The target is the release factor glutamine methyltransferase from Rhodobacterales: MIILAARRSGVERLTAAGVPDAAQDVAMLLAHVLGVSRADLALMSPQTLLSCAQVAGFEVAISARAARQPLSHITGQRLFWGRSFIVTPDVLDPRPETETLIAAALAHPFASVLDLGTGSGCILLSLLADRTAARGLGVDISAPALAVAARNQARLGVSALWAQGSWFDPVQGRFDLIVSNPPYIAVDEMAALSPEVQGWEPHLALTPGGDGLAPYRIISATAPKHLTATGRLVVEIGPSQGAAVAALFRAAGFKRVEILLDLDGRGRVVSGQLGEVV

The starting design is a minibinder of 93 residues: MDFSDEEDVTEEEQAEAIKNLAIKIPGFDDYSEEEQERILNFGSDEKFLKEAKELKLKKIKGGSVDEDGNAYITFSNGSELIISLLQLLNKKQ

The site on the target combines a helix face running from Ala143 to Arg155, strands bearing Arg135, Leu137 and Leu161 to Gln164, and a loop around Pro170. The binder's third helix lies across target Arg135 and Leu161, and the stretch from binder Lys53 to Lys56 makes backbone hydrogen bonds with the target loop. The binder's third strand pairs with target Trp162 and Gln164, while its fourth helix meets the end of the target helix. All structures here are computer models, and every effect on binding is a prediction from scoring them, not a measurement. The starting design serves as the current lead until another surpasses it.

The first design is Leu81Phe/Ser84Gln, both in the binder's third strand. Leu81 only grazes target Trp162 and Ala163, and Ser84 sits lightly against target Ala150, Gln153 and Ala154. The pair is a far poorer predicted binder and is dropped. The model cannot place it reliably on the target. Both replacements are larger and may crowd the strand pairing, although their effects cannot be separated.

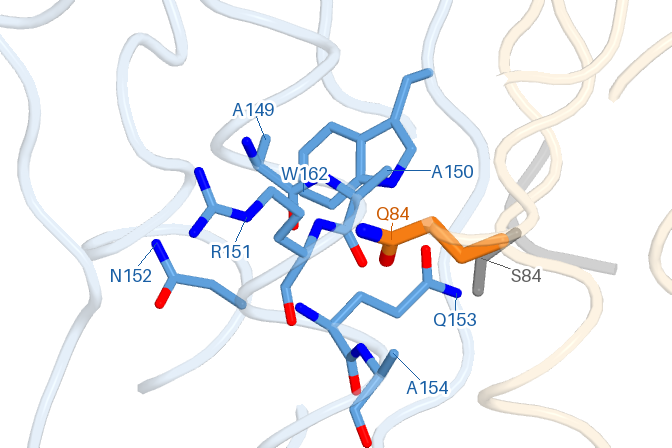
Ser84Gln is overlaid on the earlier pose near target Ala150, Gln153 and Ala154, with the old side chain gray, the new one orange and target residues blue. In every panel, a dashed line is a polar contact in that particular model; the text goes by what most predictions agree on, which may be fewer bonds.

Lys47Leu/Lys50Asp alters the third helix, where Lys47 hydrogen-bonds to the backbone of target Ala134 and rests against Arg135 and Ser159. Binder Lys50 just reaches the same arginine. The modelled interaction gets weaker, so both lysines stay. No dependable binding arrangement emerges to explain the loss, though aspartate's poor fit to helices is one possibility.

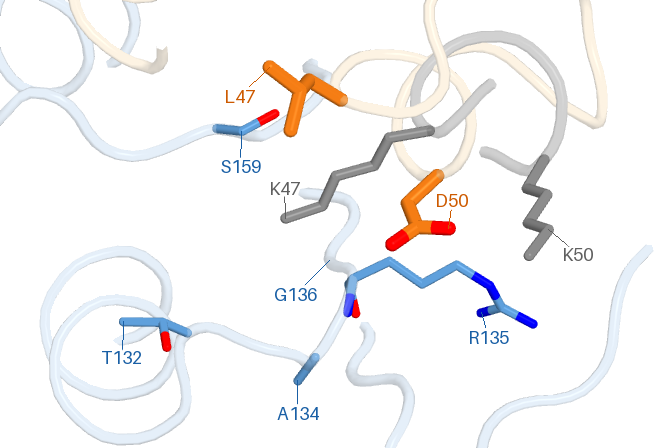
Lys47Leu/Lys50Asp is overlaid on the earlier pose beside target Ala134, Arg135 and Ser159.

Glu54Tyr replaces a residue that forms a salt bridge with target Arg135, lies against Gly173 and Phe175, and bonds through its backbone to Gln172 and Gly173. The change is predicted to be helpful, and this design becomes the current lead. Tyr54 retains the Gln172 bond and the Phe175 contact, while binder Leu55 loses touch with target Pro170. An aromatic ring probably suits Phe175 well enough to outweigh the lost salt bridge.

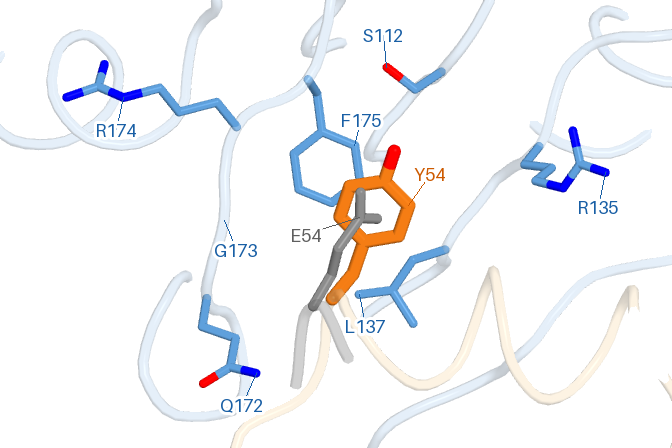
Glu54Tyr is shown among target Arg135, Gln172 and Phe175.

In Lys50Glu/Tyr54His, that tyrosine is exchanged along with Lys50, which now lies against the like-charged target Arg135. The result is about level by the score, and the current lead stands. Glu50 still touches the arginine, while His54 contacts target Gly173 and Phe175 and hydrogen-bonds to the Arg174 backbone. A smaller, polar ring seems acceptable here, unless the two changes offset each other.

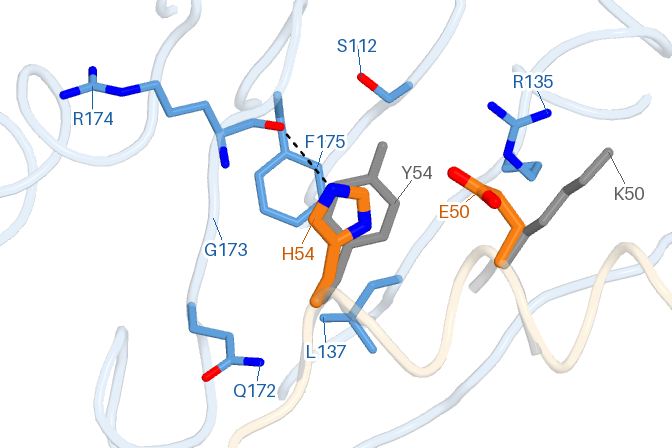
Lys50Glu/Tyr54His appears with target Arg135, Gly173, Arg174 and Phe175.

Glu51Lys/Tyr54Phe removes the hydroxyl from the ring beside target Phe175 and reverses the charge of Glu51, which leans on target Arg135 and Leu161. By the model, this design is much less likely to bind, and it is discarded. It yields no trustworthy complex. Repulsion between the new lysine and Arg135 is a plausible cause, but the missing hydroxyl may also matter.

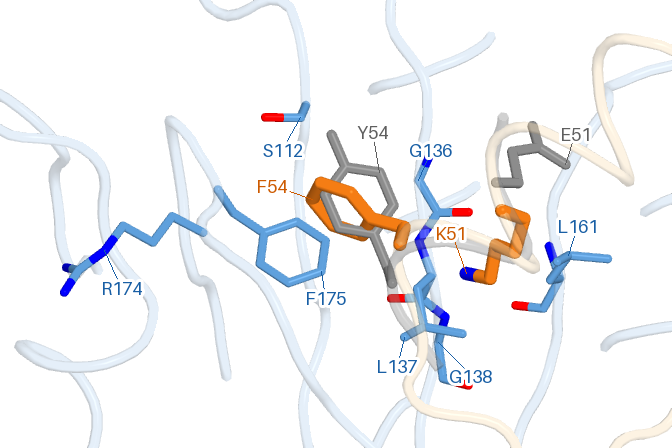
Glu51Lys/Tyr54Phe is overlaid on the earlier pose near target Leu137, Leu161 and Phe175.

Ala52Phe/Leu81Ile changes two marginal contacts, those of binder Ala52 with target Leu161 and binder Leu81 with target Trp162. The design is inferior by the score and is set aside. Phe52 now presses on Leu161 and Ile81 on target Ala163, but binder Lys56 loses its hydrogen bond to the backbone of target Asp169. The new side chains may shift the binder, gaining local contact at a cost elsewhere.

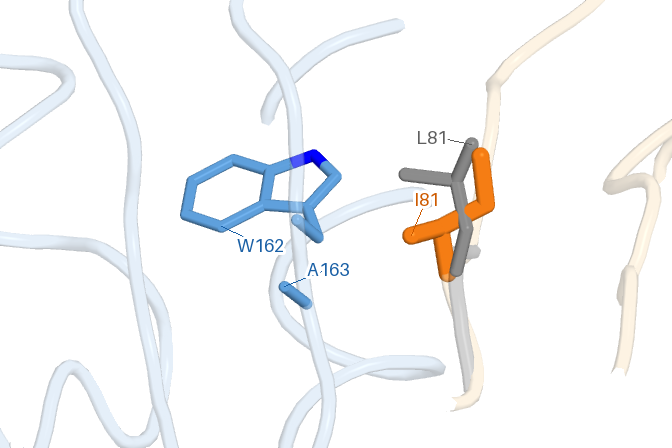
Leu81Ile is drawn next to target Trp162 and Ala163.

Leu55Asn concerns the loop after the third helix, where the leucine sits against target Leu137 and its backbone bonds to Gln172. The modelled interaction becomes far weaker, and leucine is retained. The variant has no reliable placement. Asparagine is similar in size but polar, so it probably brings an amide onto a hydrophobic patch that cannot satisfy its hydrogen bonds.

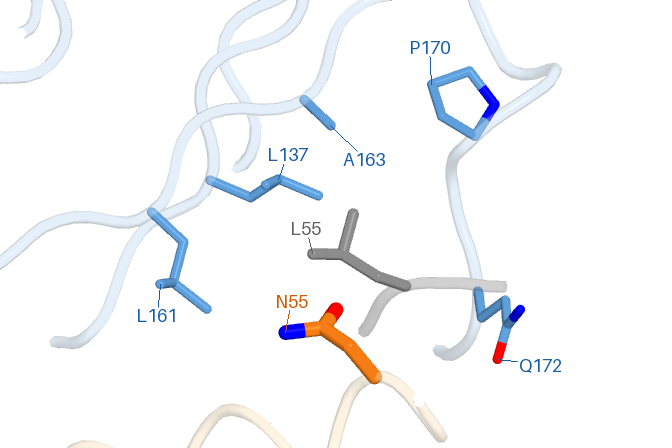
Leu55Asn is shown with target Leu137, Leu161, Ala163 and Pro170.

In the binder's second strand, Asn70Ile replaces a side chain that only brushes target Ala147, Ala150 and Arg151. This is a better predicted binder and takes over as the current lead. Ile70 settles against Ala150 and Arg151. Nearby, binder Asp66 gains a salt bridge to Arg151 as binder Asp68 stops packing there, and binder Tyr72 reaches Ala147. Isoleucine favors strands and likely complements the nonpolar surface of this alanine-rich helix.

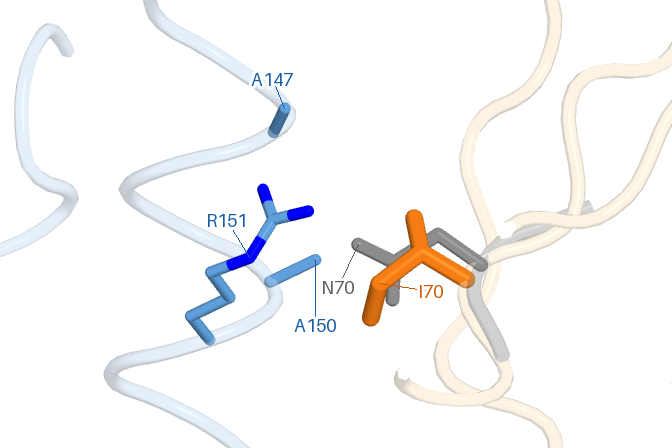
Asn70Ile faces target Ala147, Ala150 and Arg151.

Lys56Leu exchanges a loop residue that runs along target Pro170, Val171 and Gln172. The change is predicted to be harmful and is not kept. Leu56 preserves the backbone bond and packing with Pro170 but no longer touches the other two residues. A branched, wholly nonpolar side chain may fit this loop less well than flexible lysine.

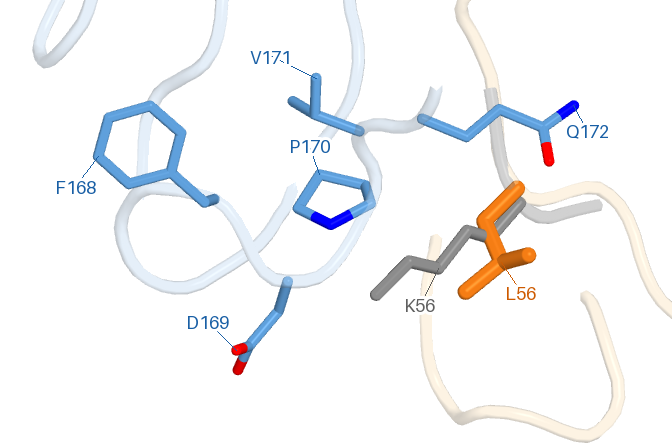
Lys56Leu lies beside target Pro170, Val171 and Gln172.

Lys56Thr/Gln87His changes the same lysine together with Gln87, which hydrogen-bonds from the fourth helix to target Gln153 and Ser159. Predicted binding is about the same, leaving the current lead in place. Thr56 keeps only the backbone bond to target Pro170, and His87 lies against target Gln153 and Ala154. Either histidine compensates for a loss at position 56, or lost packing alone does not explain the leucine result.

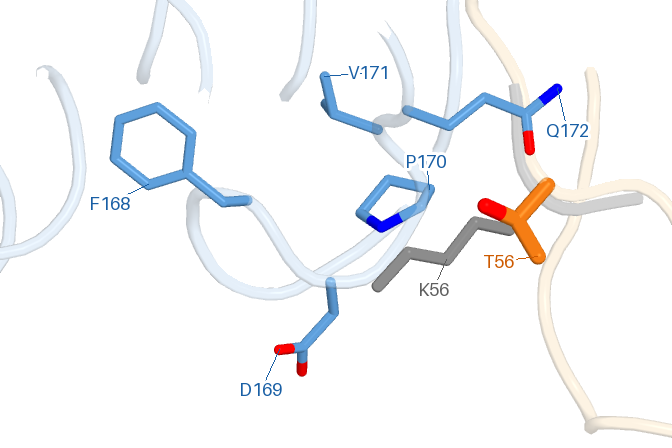
Lys56Thr is drawn against the target loop from Phe168 to Gln172.

Asn90Lys puts a positive charge in the fourth helix, where asparagine has only a glancing contact with target Gly157. It is predicted to be harmless, but offers no gain and is not adopted. Lys90 finds no lasting partner on the target, presumably because it points into solvent.

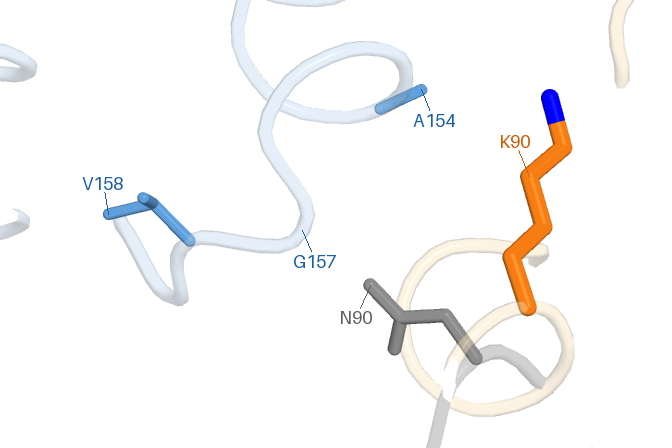
Asn90Lys appears near target Ala154, Gly157 and Val158.

Glu51Ser/Asn90Arg revisits that asparagine and shortens Glu51, which in the current lead touches target Arg135 and Leu161 and hydrogen-bonds to Ser159. The modelled interaction is essentially unchanged, and neither change is carried forward. Ser51 contacts only Leu161, and Arg90 makes no persistent contact. The negative charge at position 51 therefore seems dispensable.

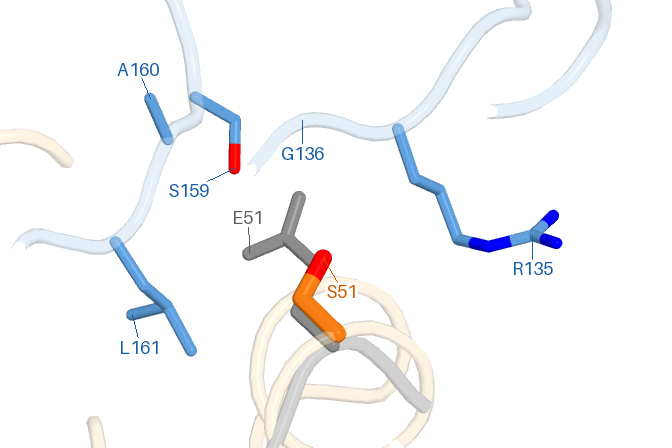
Glu51Ser is shown with target Arg135, Ser159 and Leu161.

Gly78His adds a side chain in the third strand, where glycine just skims target Gln164. The design roughly ties by the score, so glycine stays. Histidine makes equally little contact with Gln164, suggesting that this position has room but little to grip.

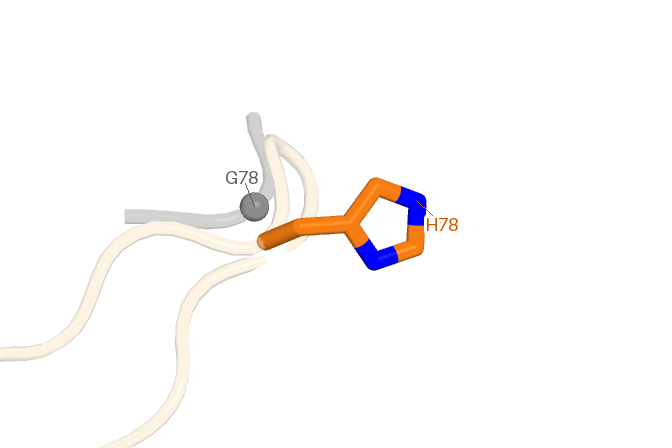
Gly78His is shown with no target residue close enough to be drawn.

One position along, Ser79Ile replaces another residue in faint contact with target Gln164. This design is superior by the score and becomes the current lead. Ile79 rests on target Pro170, binder Leu55 regains contact with target Ala163 and Pro170, and binder Lys47 recovers its bond to target Ala134. The isoleucine probably extends the hydrophobic cluster around Leu55 and helps seat it.

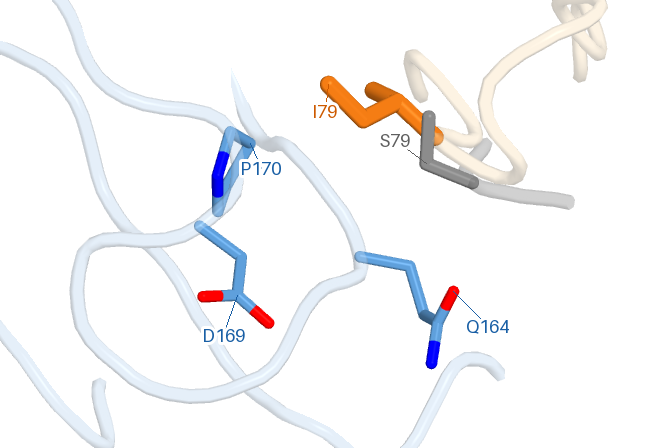
Ser79Ile sits near target Gln164, Asp169 and Pro170.

Glu51Thr/Gln87Phe changes the glutamate lying on target Arg135 and Leu161 and the glutamine bonded to target Gln153 and Ser159. The modelled interaction gets stronger, and both changes enter the current lead. Thr51 keeps only the Leu161 contact, whereas Phe87 spreads across target Gln153, Ala154, Gly157, Val158 and Ser159. Binder Tyr54, Ile70 and Ile82 gain packing, while binder Lys47 and Asn90 lose some. Broad coverage by the ring may outweigh the lost hydrogen bonds, but neither change is tested alone.

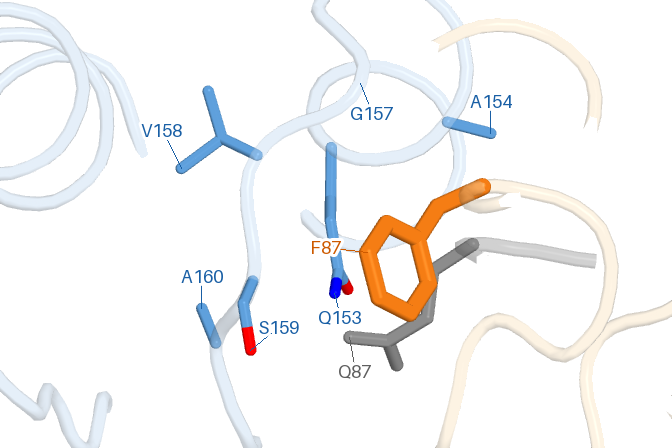
Gln87Phe is drawn with target Gln153, Ala154 and Gly157 to Ala160.

Lys47Met removes the amino group that now hydrogen-bonds to the backbones of target Thr132 and Ala134. By the model, the design is about as likely to bind, and the current lead is retained. Met47 lies against target Ala133, Arg135 and Ser159, so nonpolar contact apparently makes up for the lost bonds.

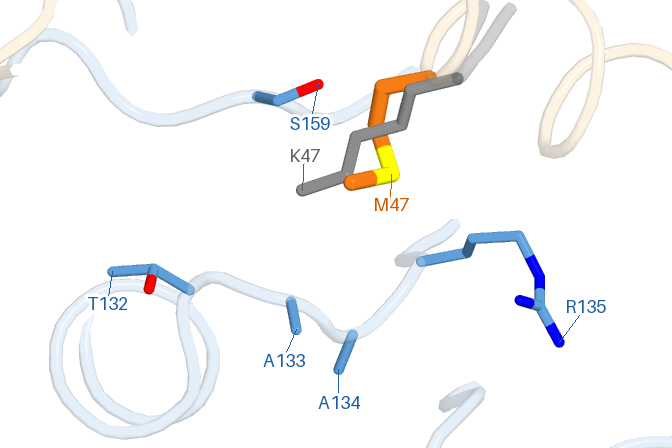
Lys47Met appears beside target Thr132 to Arg135 and Ser159.

The best design overall carries Glu51Thr/Glu54Tyr/Asn70Ile/Ser79Ile/Gln87Phe. It is a far better predicted binder than the start, and its interface is modelled with confidence. Its sequence is: MDFSDEEDVTEEEQAEAIKNLAIKIPGFDDYSEEEQERILNFGSDEKFLKTAKYLKLKKIKGGSVDEDGIAYITFSNGIELIISLLFLLNKKQ

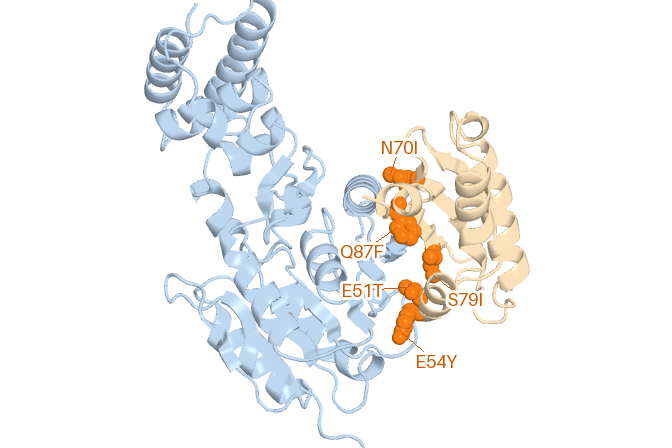
The final complex is shown with the target pale blue, the binder pale orange and the side chains that differ from the start as orange spheres.

Against this target, the predictions favor backbone hydrogen bonding flanked by well-fitted hydrophobic side chains. Binder Glu80 and Ile82 pair with target Gln164 and Trp162, and binder residues 53 to 56 bond to the target loop at Pro170 and Gln172. Around this frame, the preferred binder has leucine at 55 against target Leu137, isoleucine at 79 against target Pro170, and isoleucine at 70 on the target helix. A ring such as tyrosine suits position 54 beside target Phe175. Phenylalanine at 87, covering the end of the target helix, is favored in company with threonine at 51.

The predictions argue against asparagine at binder position 55 and leucine in place of Lys56. With less certainty, because the changes come in pairs, they also discourage a positive charge at 51, added bulk or altered branching at 52, 81 and 84, and leucine at 47 combined with aspartate at 50. Position 47 accepts lysine or methionine, and positions 78 and 90 tolerate the replacements tried without any predicted gain in binding.